Designing a minibinder against a Streptomyces luciferase domain-containing protein

The target is a luciferase domain-containing protein from Streptomyces.

Target sequence: MTFPALPPREGERPRTGPEVPHLQLSQTSPAEVREGLLRWMDAALPGTDWGGSKVSAPGFAHVHADGSLHLALDPADRAAFLSSGWGEKHPLDDHGFNVVMLYAPRDRTELDVAKQVIAASYTYATGRAPMSDAAAA

Starting binder sequence: MTLRELLRRAENMPVQQKPYELDVALEMVAENPEDVTKEEREELLRIIKRYIKEYKEWVERREQQ

Predicted structure:
Amino acid sequence: MTFPALPPREGERPRTGPEVPHLQLSQTSPAEVREGLLRWMDAALPGTDWGGSKVSAPGFAHVHADGSLHLALDPADRAAFLSSGWGEKHPLDDHGFNVVMLYAPRDRTELDVAKQVIAASYTYATGRAPMSDAAAA
Amino acid sequence: MTLRELLRRAENMPVQQKPYELDVALEMVAENPEDVTKEEREELLRIIKRYIKEYKEWVERREQQ
């Protein structure tokens, strides 16, 4: 596994849609939190192999207005993640479509948890570690 | 980016990255079905089925190492 044990997520499981488009319908991100997540991803997750992610390609894909994300994880990380309470399976999971939903972070503490999961997805996809927020010249 | 460009890009990605691109394509079709031809929908389905087989084989190879 490429990330530490996640802290428990507070509150009830958010409501989500059962089909594609797979949207989070409750406990959505405040705009400030979602904007902070996007800024972090732009700074920490550079690279051509990452350029196909939904986060880094907003011009033709709908950015999740609710603050949730779809991402892929290494099988071991996926299993740990799905047990953590921080997300759920994609509607097409039963067919073998390797995507999970990461629930929308509601505050800066949850944003820090989200960064760890997103970083694991980045490493799974590219083999690279994220850059620090203070990008080294 | 058009749906066709996205699908072409997705097919050229490693198995670790393909589902991310294909998920975007699924959302594009679901949110704007009137902008998508029958041929494009059928192509997306074929590519998703191919990915699912590719991913299953990739997982099986890893479990044998």

All structures and binding changes described here are computed predictions, not experimental observations.

1. Binder Tyr20, in helix 2, rests against target Leu71. Is Tyr20Phe likely to harm binding relative to the reference, the best design so far? Prediction: No, it is likely neutral, so the starting design remains the reference. The phenylalanine lies against target Gly59, Phe60 and Ala61, and the tyrosine hydroxyl appears dispensable.

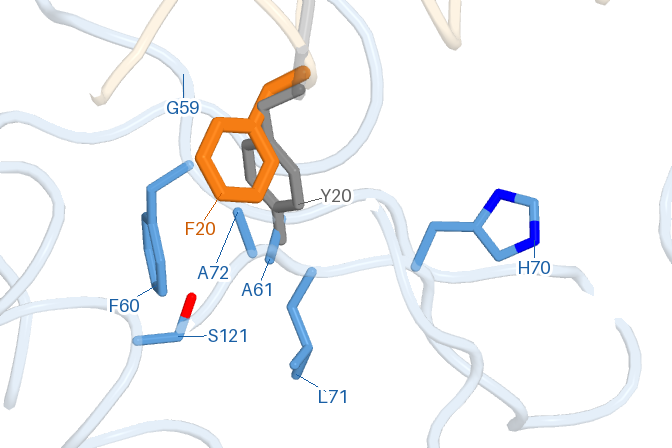
Tyr20Phe with target Gly59, Phe60, Ala61 and Leu71, showing the old side chain in gray, the new in orange and target residues in blue. Each close-up shows one of several predicted models, with close polar atoms joined by dashes; a bond that most other predictions lack is treated as absent in the text.

2. Binder Met13, in a loop, has no stable target contact, while Arg62, in helix 3, forms a salt bridge with target Asp74. Does Met13Thr/Arg62Gln improve on the reference? Prediction: No, binding declines. Neither new residue holds a contact, and binder Tyr20 shifts from target Leu71 to His62. The lost charge pair is a plausible cause, though the substitutions are not separated.

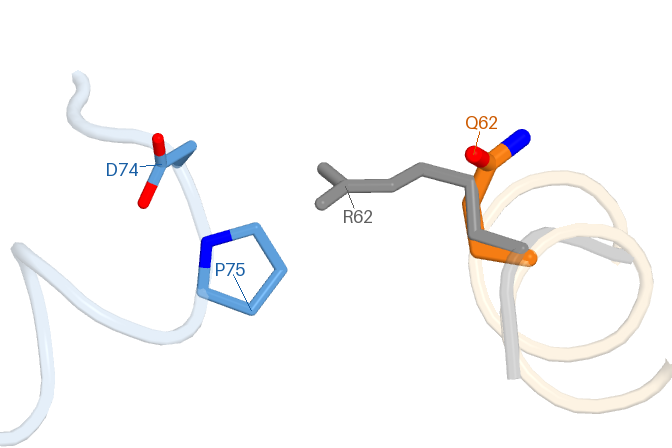
Arg62Gln with target Asp74 and Pro75.

3. Binder Val59, in helix 3, grazes target Pro75. Val59Phe: keep or toss? Prediction: Either, as binding is about the same, and the reference stands. The ring settles against Pro75, and hydrogen bonds appear from binder Asp23 to target His62 and from binder Tyr51 to target Asn98. These additions bring no evident benefit.

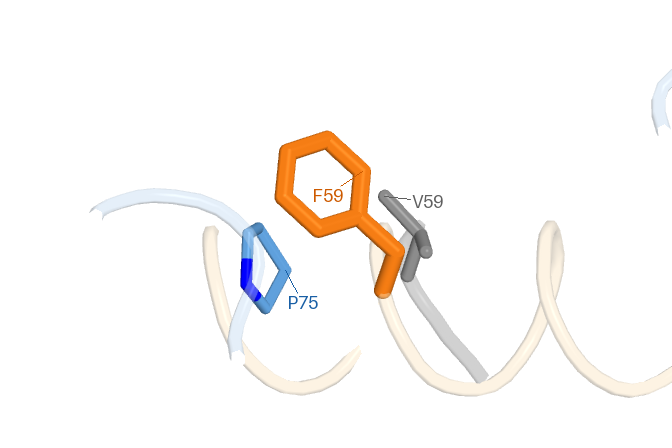
Val59Phe with target Pro75.

4. In helix 2, binder Glu27 hydrogen-bonds to target His64, and Glu31 has no lasting contact. Following Glu27Thr/Glu31Val, how does the binder compare with the reference? Prediction: It binds comparably and is not adopted. Threonine brushes target Val20 and Pro21, and valine brushes Pro21. Either the hydrogen bond matters little in this design or these light contacts offset its loss.

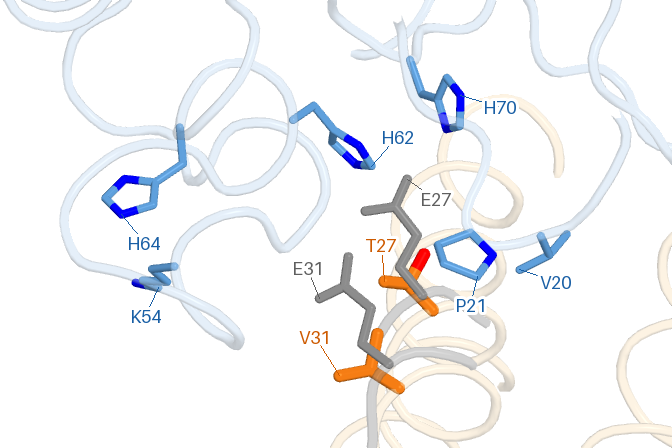
Glu27Thr/Glu31Val with target Val20, Pro21 and His64.

5. Binder Arg62 pairs with target Asp74. Is Arg62Trp an upgrade? Prediction: No, a downgrade. Tryptophan lies against target Pro75 and Ala76, and binder Tyr51 gains packing and a hydrogen bond with target Asn98, but the salt bridge is gone. This single substitution suggests that nonpolar surface cannot replace arginine's pairing with the carboxylate.

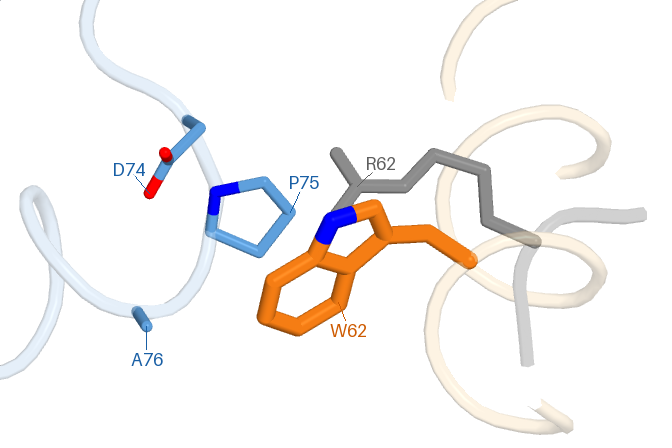
Arg62Trp with target Asp74, Pro75 and Ala76.

6. In helix 2, binder Val15 has no stable contact and Pro19 sits against target Phe97. Is Val15Phe/Pro19Ala likely to harm binding? Prediction: No, it is likely beneficial, and this variant becomes the reference. Phe15 grazes target Tyr124, while Ala19 lightly touches target Ala72, Phe97, Asn98 and Val99. Binder Gln16 gains target Ala125, binder Tyr20 trades target Leu71 for His62, and binder Tyr51 hydrogen-bonds to target Asn98. Removing proline may let the helix seat better, but neither substitution can be credited alone.

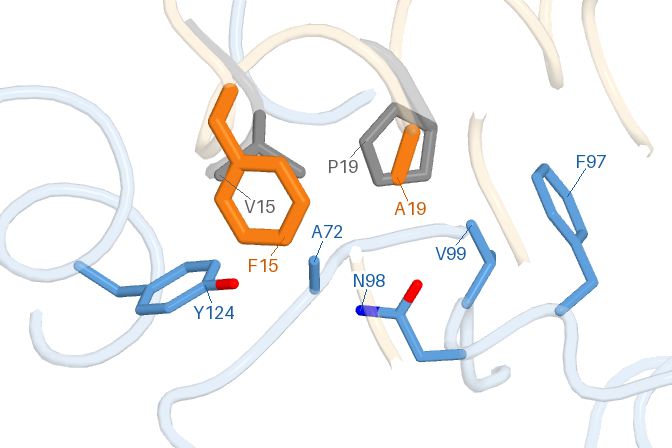
Val15Phe/Pro19Ala with target Ala72, Phe97, Asn98, Val99 and Tyr124.

7. Binder Arg9, in helix 1, hydrogen-bonds to the backbone of target Val55 and Ala57. Binder Leu26, in helix 2, nestles against target Leu92 and Phe97. Does Arg9Lys/Leu26Lys bind better than the reference? Prediction: No, binding declines sharply. No reliable bound arrangement emerges. Placing a charge against a hydrophobic patch is the likelier problem, although both substitutions could contribute.

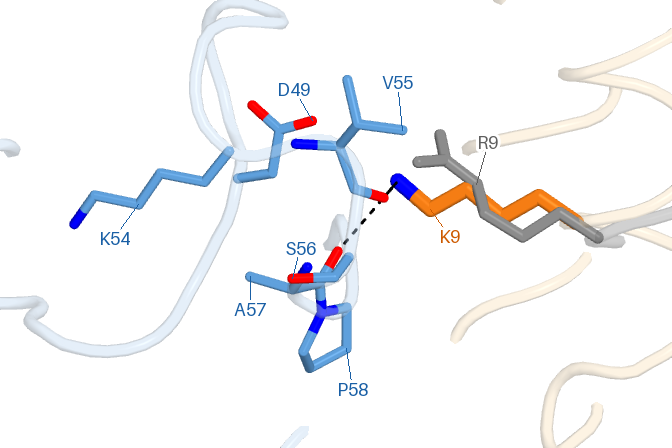
Arg9Lys with target Val55, Ala57 and neighboring residues.

8. In the current reference, binder Glu27 hydrogen-bonds to target His62, His64 and His70. Glu27Leu: keep or toss? Prediction: Toss; binding worsens greatly. Leucine contacts target Pro21 but cannot hydrogen-bond to the histidines, and binder Arg9 loses its bond to target Val55. Threonine may have been tolerated in variant 4 because it is small and polar, because Val31 compensated, or because that earlier design relied less on Glu27.

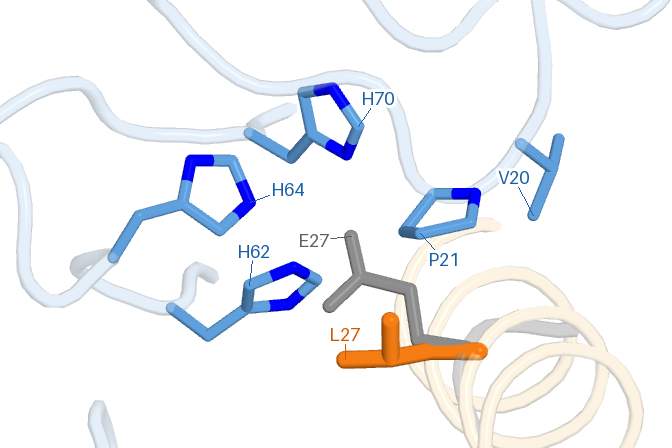
Glu27Leu with target Pro21, His62, His64 and His70.

9. Binder Ala19 lightly touches target Ala72, Phe97, Asn98 and Val99. Binder Ile52, in helix 3, covers target His95, Gly96 and Phe97. How does Ala19Gly/Ile52Leu compare with the reference? Prediction: It binds much worse. Glycine only grazes Phe97 and Val99, leucine retains just His95, and binder Leu26 loses target Leu92. Glycine may loosen helix 2, and leucine's different branching may fit this surface poorly.

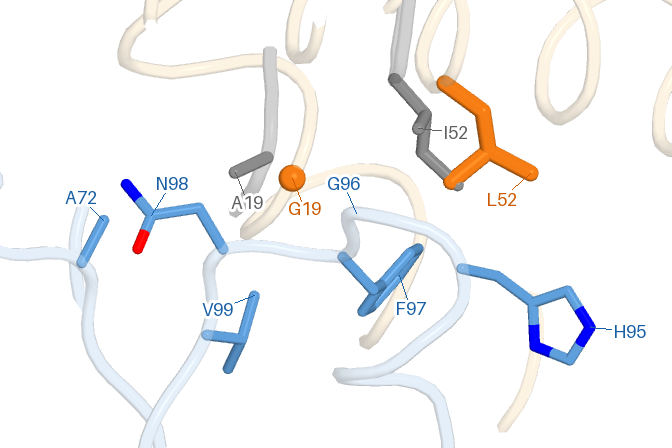
Ala19Gly/Ile52Leu with target His95, Gly96, Phe97 and Val99.

10. Binder Arg9 bonds to the backbone of target Val55 and Ala57, and binder Ile52 spans target His95 to Phe97. Is Arg9Glu/Ile52Met an upgrade? Prediction: No, a downgrade. Methionine preserves isoleucine's contacts, but glutamate merely brushes Val55, being unable to donate hydrogen bonds to backbone carbonyls. That may explain the decline, though binder Leu26, Tyr51 and Trp58 also lose contacts and methionine cannot be cleared.

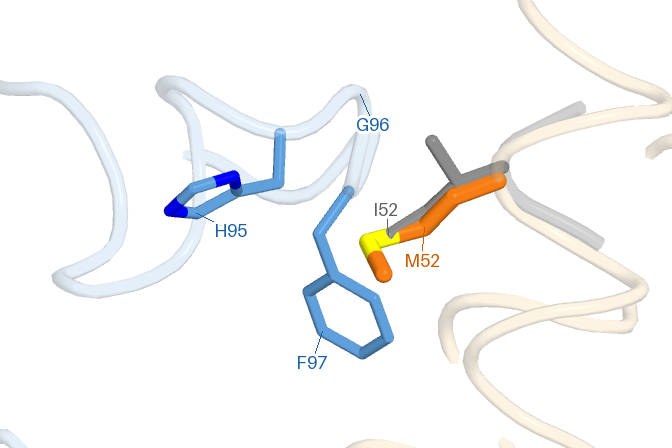
Ile52Met with target His95, Gly96 and Phe97.

11. Binder Tyr55, in helix 3, leans on target Asn98. Is Tyr55Met likely to harm binding? Prediction: Yes, severely. The binder no longer has a dependable modelled placement. A flexible methionine probably cannot supply the shape or polar tip of tyrosine, which seems more important than its modest contact suggests.

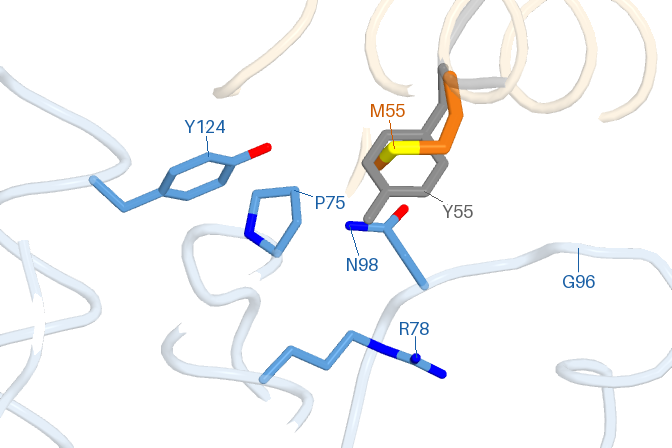
Tyr55Met laid onto the earlier design's pose, with target Pro75, Arg78, Gly96, Asn98 and Tyr124.

12. Binder Gln17, in helix 2, touches target Ala125 and hydrogen-bonds to its backbone. Binder Arg62 pairs with target Asp74 and rests on Pro75. Does Gln17Asn/Arg62Lys improve on the reference? Prediction: No, binding falls steeply. Neither replacement maintains a contact, and binder Gln16 also loses Ala125. Both substitutions conserve chemical character but shorten the side chain, so reach and geometry probably matter at one or both sites.

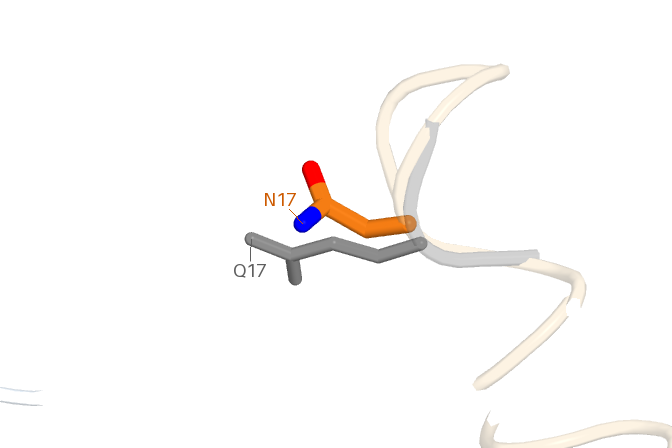
Gln17Asn with the old binder laid onto the new pose and no target residue close enough to draw.

13. Binder Gln16, in helix 2, contacts target Tyr124 and Ala125, while binder Gln17 bonds to the Ala125 backbone. Gln16Tyr/Gln17Glu: keep or toss? Prediction: Toss; binding is far weaker. Both positions disengage and the binder shifts, losing contacts with target Pro58, Leu92 and Phe97 while forming others through its Tyr20 and Tyr51. Glutamate lacks glutamine's hydrogen-bond donor, and tyrosine may be too bulky; either could dislodge this end of the helix.

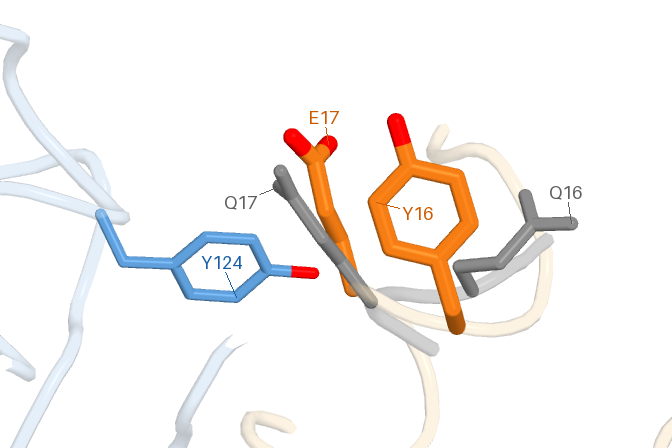
Gln16Tyr/Gln17Glu with target Tyr124, the old binder laid onto the new pose.

14. Binder Met1, in the terminal loop, touches target Val55, and binder Arg9 bonds to the backbone of target Val55 and Ala57. How does Met1Tyr/Arg9Lys compare with the reference? Prediction: It binds worse. Yet tyrosine contacts target Gly52, Lys54 and Val55, with backbone bonds to the latter pair. Lysine forms a salt bridge with target Asp49 and bonds to the Lys54 and Ala57 backbone. These contacts do not explain the decline. Since a bound pose survives with Lys9, Leu26Lys looks more responsible for the collapse in variant 7.

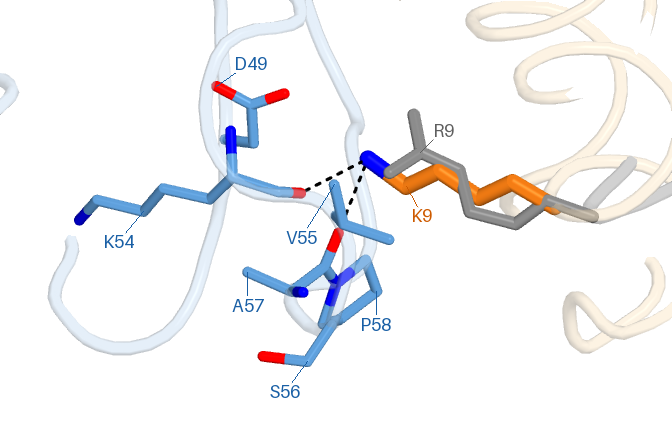
Arg9Lys with target Asp49, Lys54, Val55 and Ala57.

15. Binder Leu22, in helix 2, and Ile52 both press on target Phe97, with Ile52 also covering target His95 and Gly96. Is Leu22Ala/Ile52Ser an upgrade? Prediction: No, a major downgrade. No credible docking remains. Shrinking both side chains probably strips hydrophobic cover from Phe97 and may also weaken packing between the binder's helices.

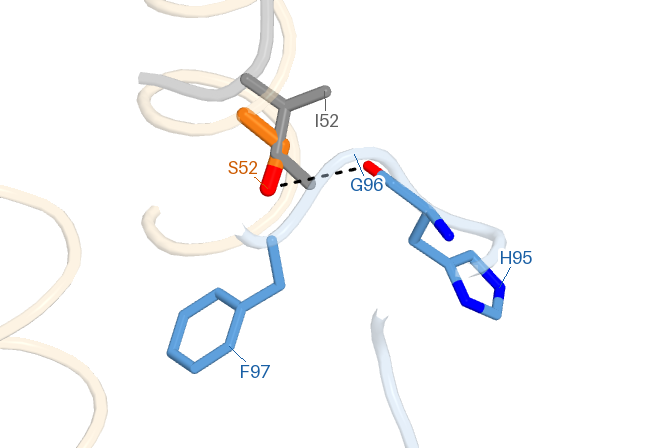
Ile52Ser with target His95, Gly96 and Phe97.

16. Binder Arg9 bonds to the backbone of target Val55 and Ala57, and binder Tyr55 contacts target Asn98. Is Arg9Tyr/Tyr55Phe likely to harm binding? Prediction: Yes, likely harmful. Tyr9 only skims target Val55 to Pro58, Phe55 lies against target His95 and Gly96 instead of Asn98, and binder Gln16 loses target Tyr124 and Ala125. Unlike methionine, phenylalanine at 55 permits a bound pose, hinting that the ring matters. The missing hydroxyl's cost cannot be separated from that of losing arginine.

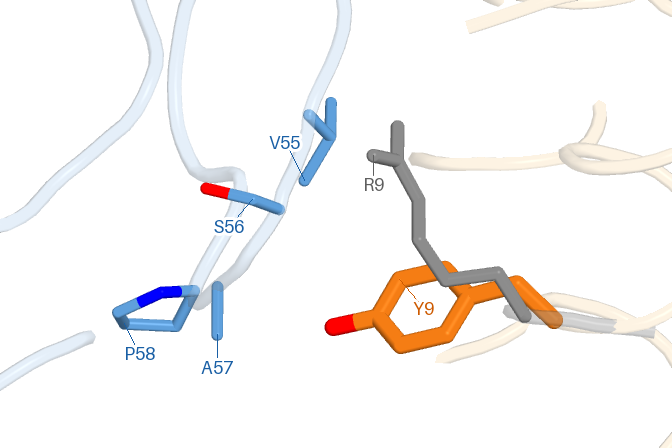
Arg9Tyr with target Val55, Ser56, Ala57 and Pro58.

17. Binder Tyr20 now lies along target Gly59, Phe60, Ala61 and His62. Does Tyr20His bind better than the reference? Prediction: Yes, binding improves, making this the new reference. Histidine keeps that packing and adds hydrogen bonds to the backbone of Gly59, Ala61 and His62 and to the His62 side chain, although binder Arg9 loses its bond to target Val55. Its ring nitrogens probably satisfy polar groups that the rings of tyrosine and phenylalanine cannot.

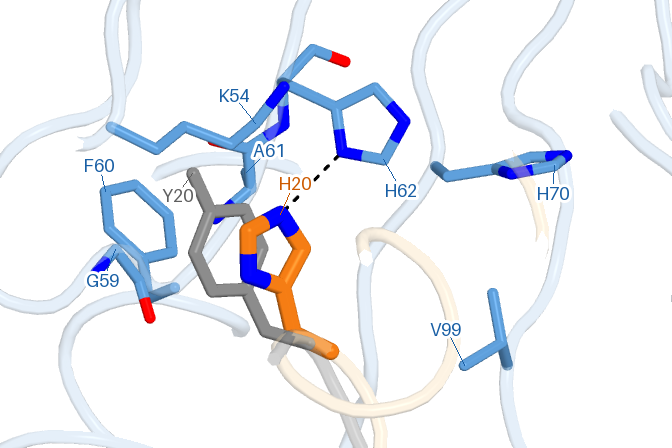
Tyr20His with target Gly59, Phe60, Ala61 and His62.

18. In helix 3, binder Ile48 contacts target Phe97, and Glu60 has no stable partner on the target. Ile48Leu/Glu60Lys: keep or toss? Prediction: Keep; binding improves, and this becomes the reference. Leucine still contacts Phe97, lysine stays clear of the target, and binder His20 loses its bond to target Gly59. The contacts offer no clear explanation. Leucine's greater helix propensity or the altered surface charge might help.

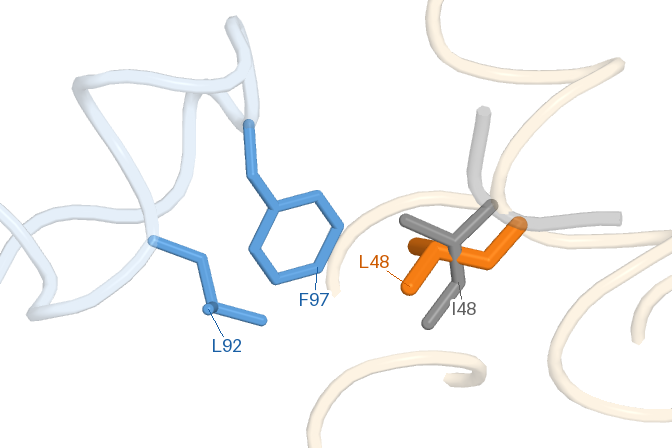
Ile48Leu with target Leu92 and Phe97.

19. Binder Gln17 touches target Ala125 and bonds to its backbone. Following Gln17Trp, how does the binder compare with the reference? Prediction: It binds worse. Tryptophan retains the backbone bond and spreads across target Thr48, Pro58, Gly59, Phe60, Ala125 and Thr126, while binder His20 regains its bond to Gly59. The contact pattern does not account for the loss, though the large ring may fit only with strain.

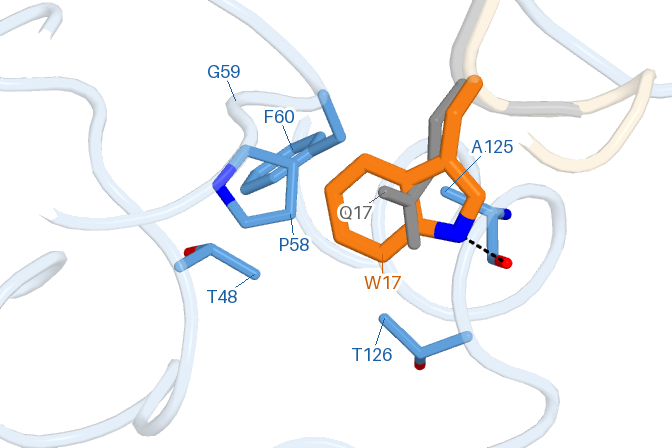
Gln17Trp with target Thr48, Pro58, Gly59, Phe60, Ala125 and Thr126.

The best design overall is variant 18, carrying Val15Phe/Pro19Ala/Tyr20His/Ile48Leu/Glu60Lys. It is predicted to bind far better than the starting design, with a confidently modelled interface.

Final binder sequence: MTLRELLRRAENMPFQQKAHELDVALEMVAENPEDVTKEEREELLRILKRYIKEYKEWVKRREQQ

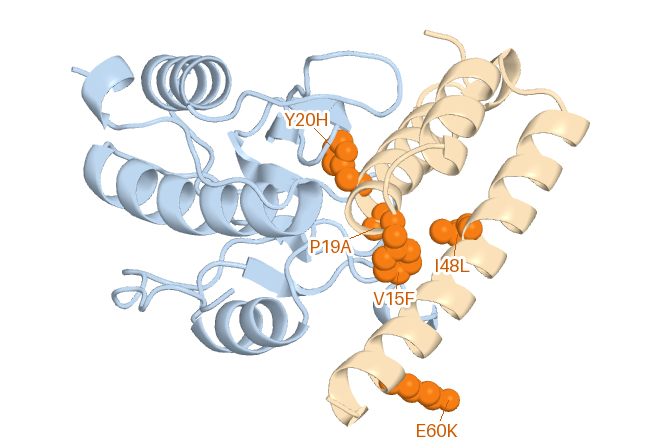
The whole final complex, with the target pale blue, the binder pale orange and side chains that differ from the start as orange spheres.

The predictions favor a binder whose helices 2 and 3 surround target Phe97 with hydrophobic side chains: Leu22, Leu26, Leu48, Tyr51 and Ile52. Beside this patch, they favor binder Tyr55 against target Asn98, which also hydrogen-bonds to binder Tyr51. Binder Ala30 and Trp58 add packing on target Pro21 and Pro75 respectively, though neither was varied.

The polar sites appear to need precise partners. The predictions favor binder His20 along target Gly59 to His62, and the acidic binder residues Asp23 and Glu27 facing the cluster of target His62, His64, His70 and His90. They also favor binder Gln16 and Gln17 at target Tyr124 and Ala125, and binder Arg62 at target Asp74. Phe15 with Ala19, and Leu48 with Lys60, are supported only as pairs.

The clearest binder substitutions to avoid are leucine at 27, methionine at 55 and tryptophan at 17 or 62. Combined substitutions also caution against a charge at 26, glycine at 19, small residues at 22 and 52, shorter side chains at 17 and 62, and replacing Arg9. Against this target, extra contacts alone are a poor guide to predicted binding.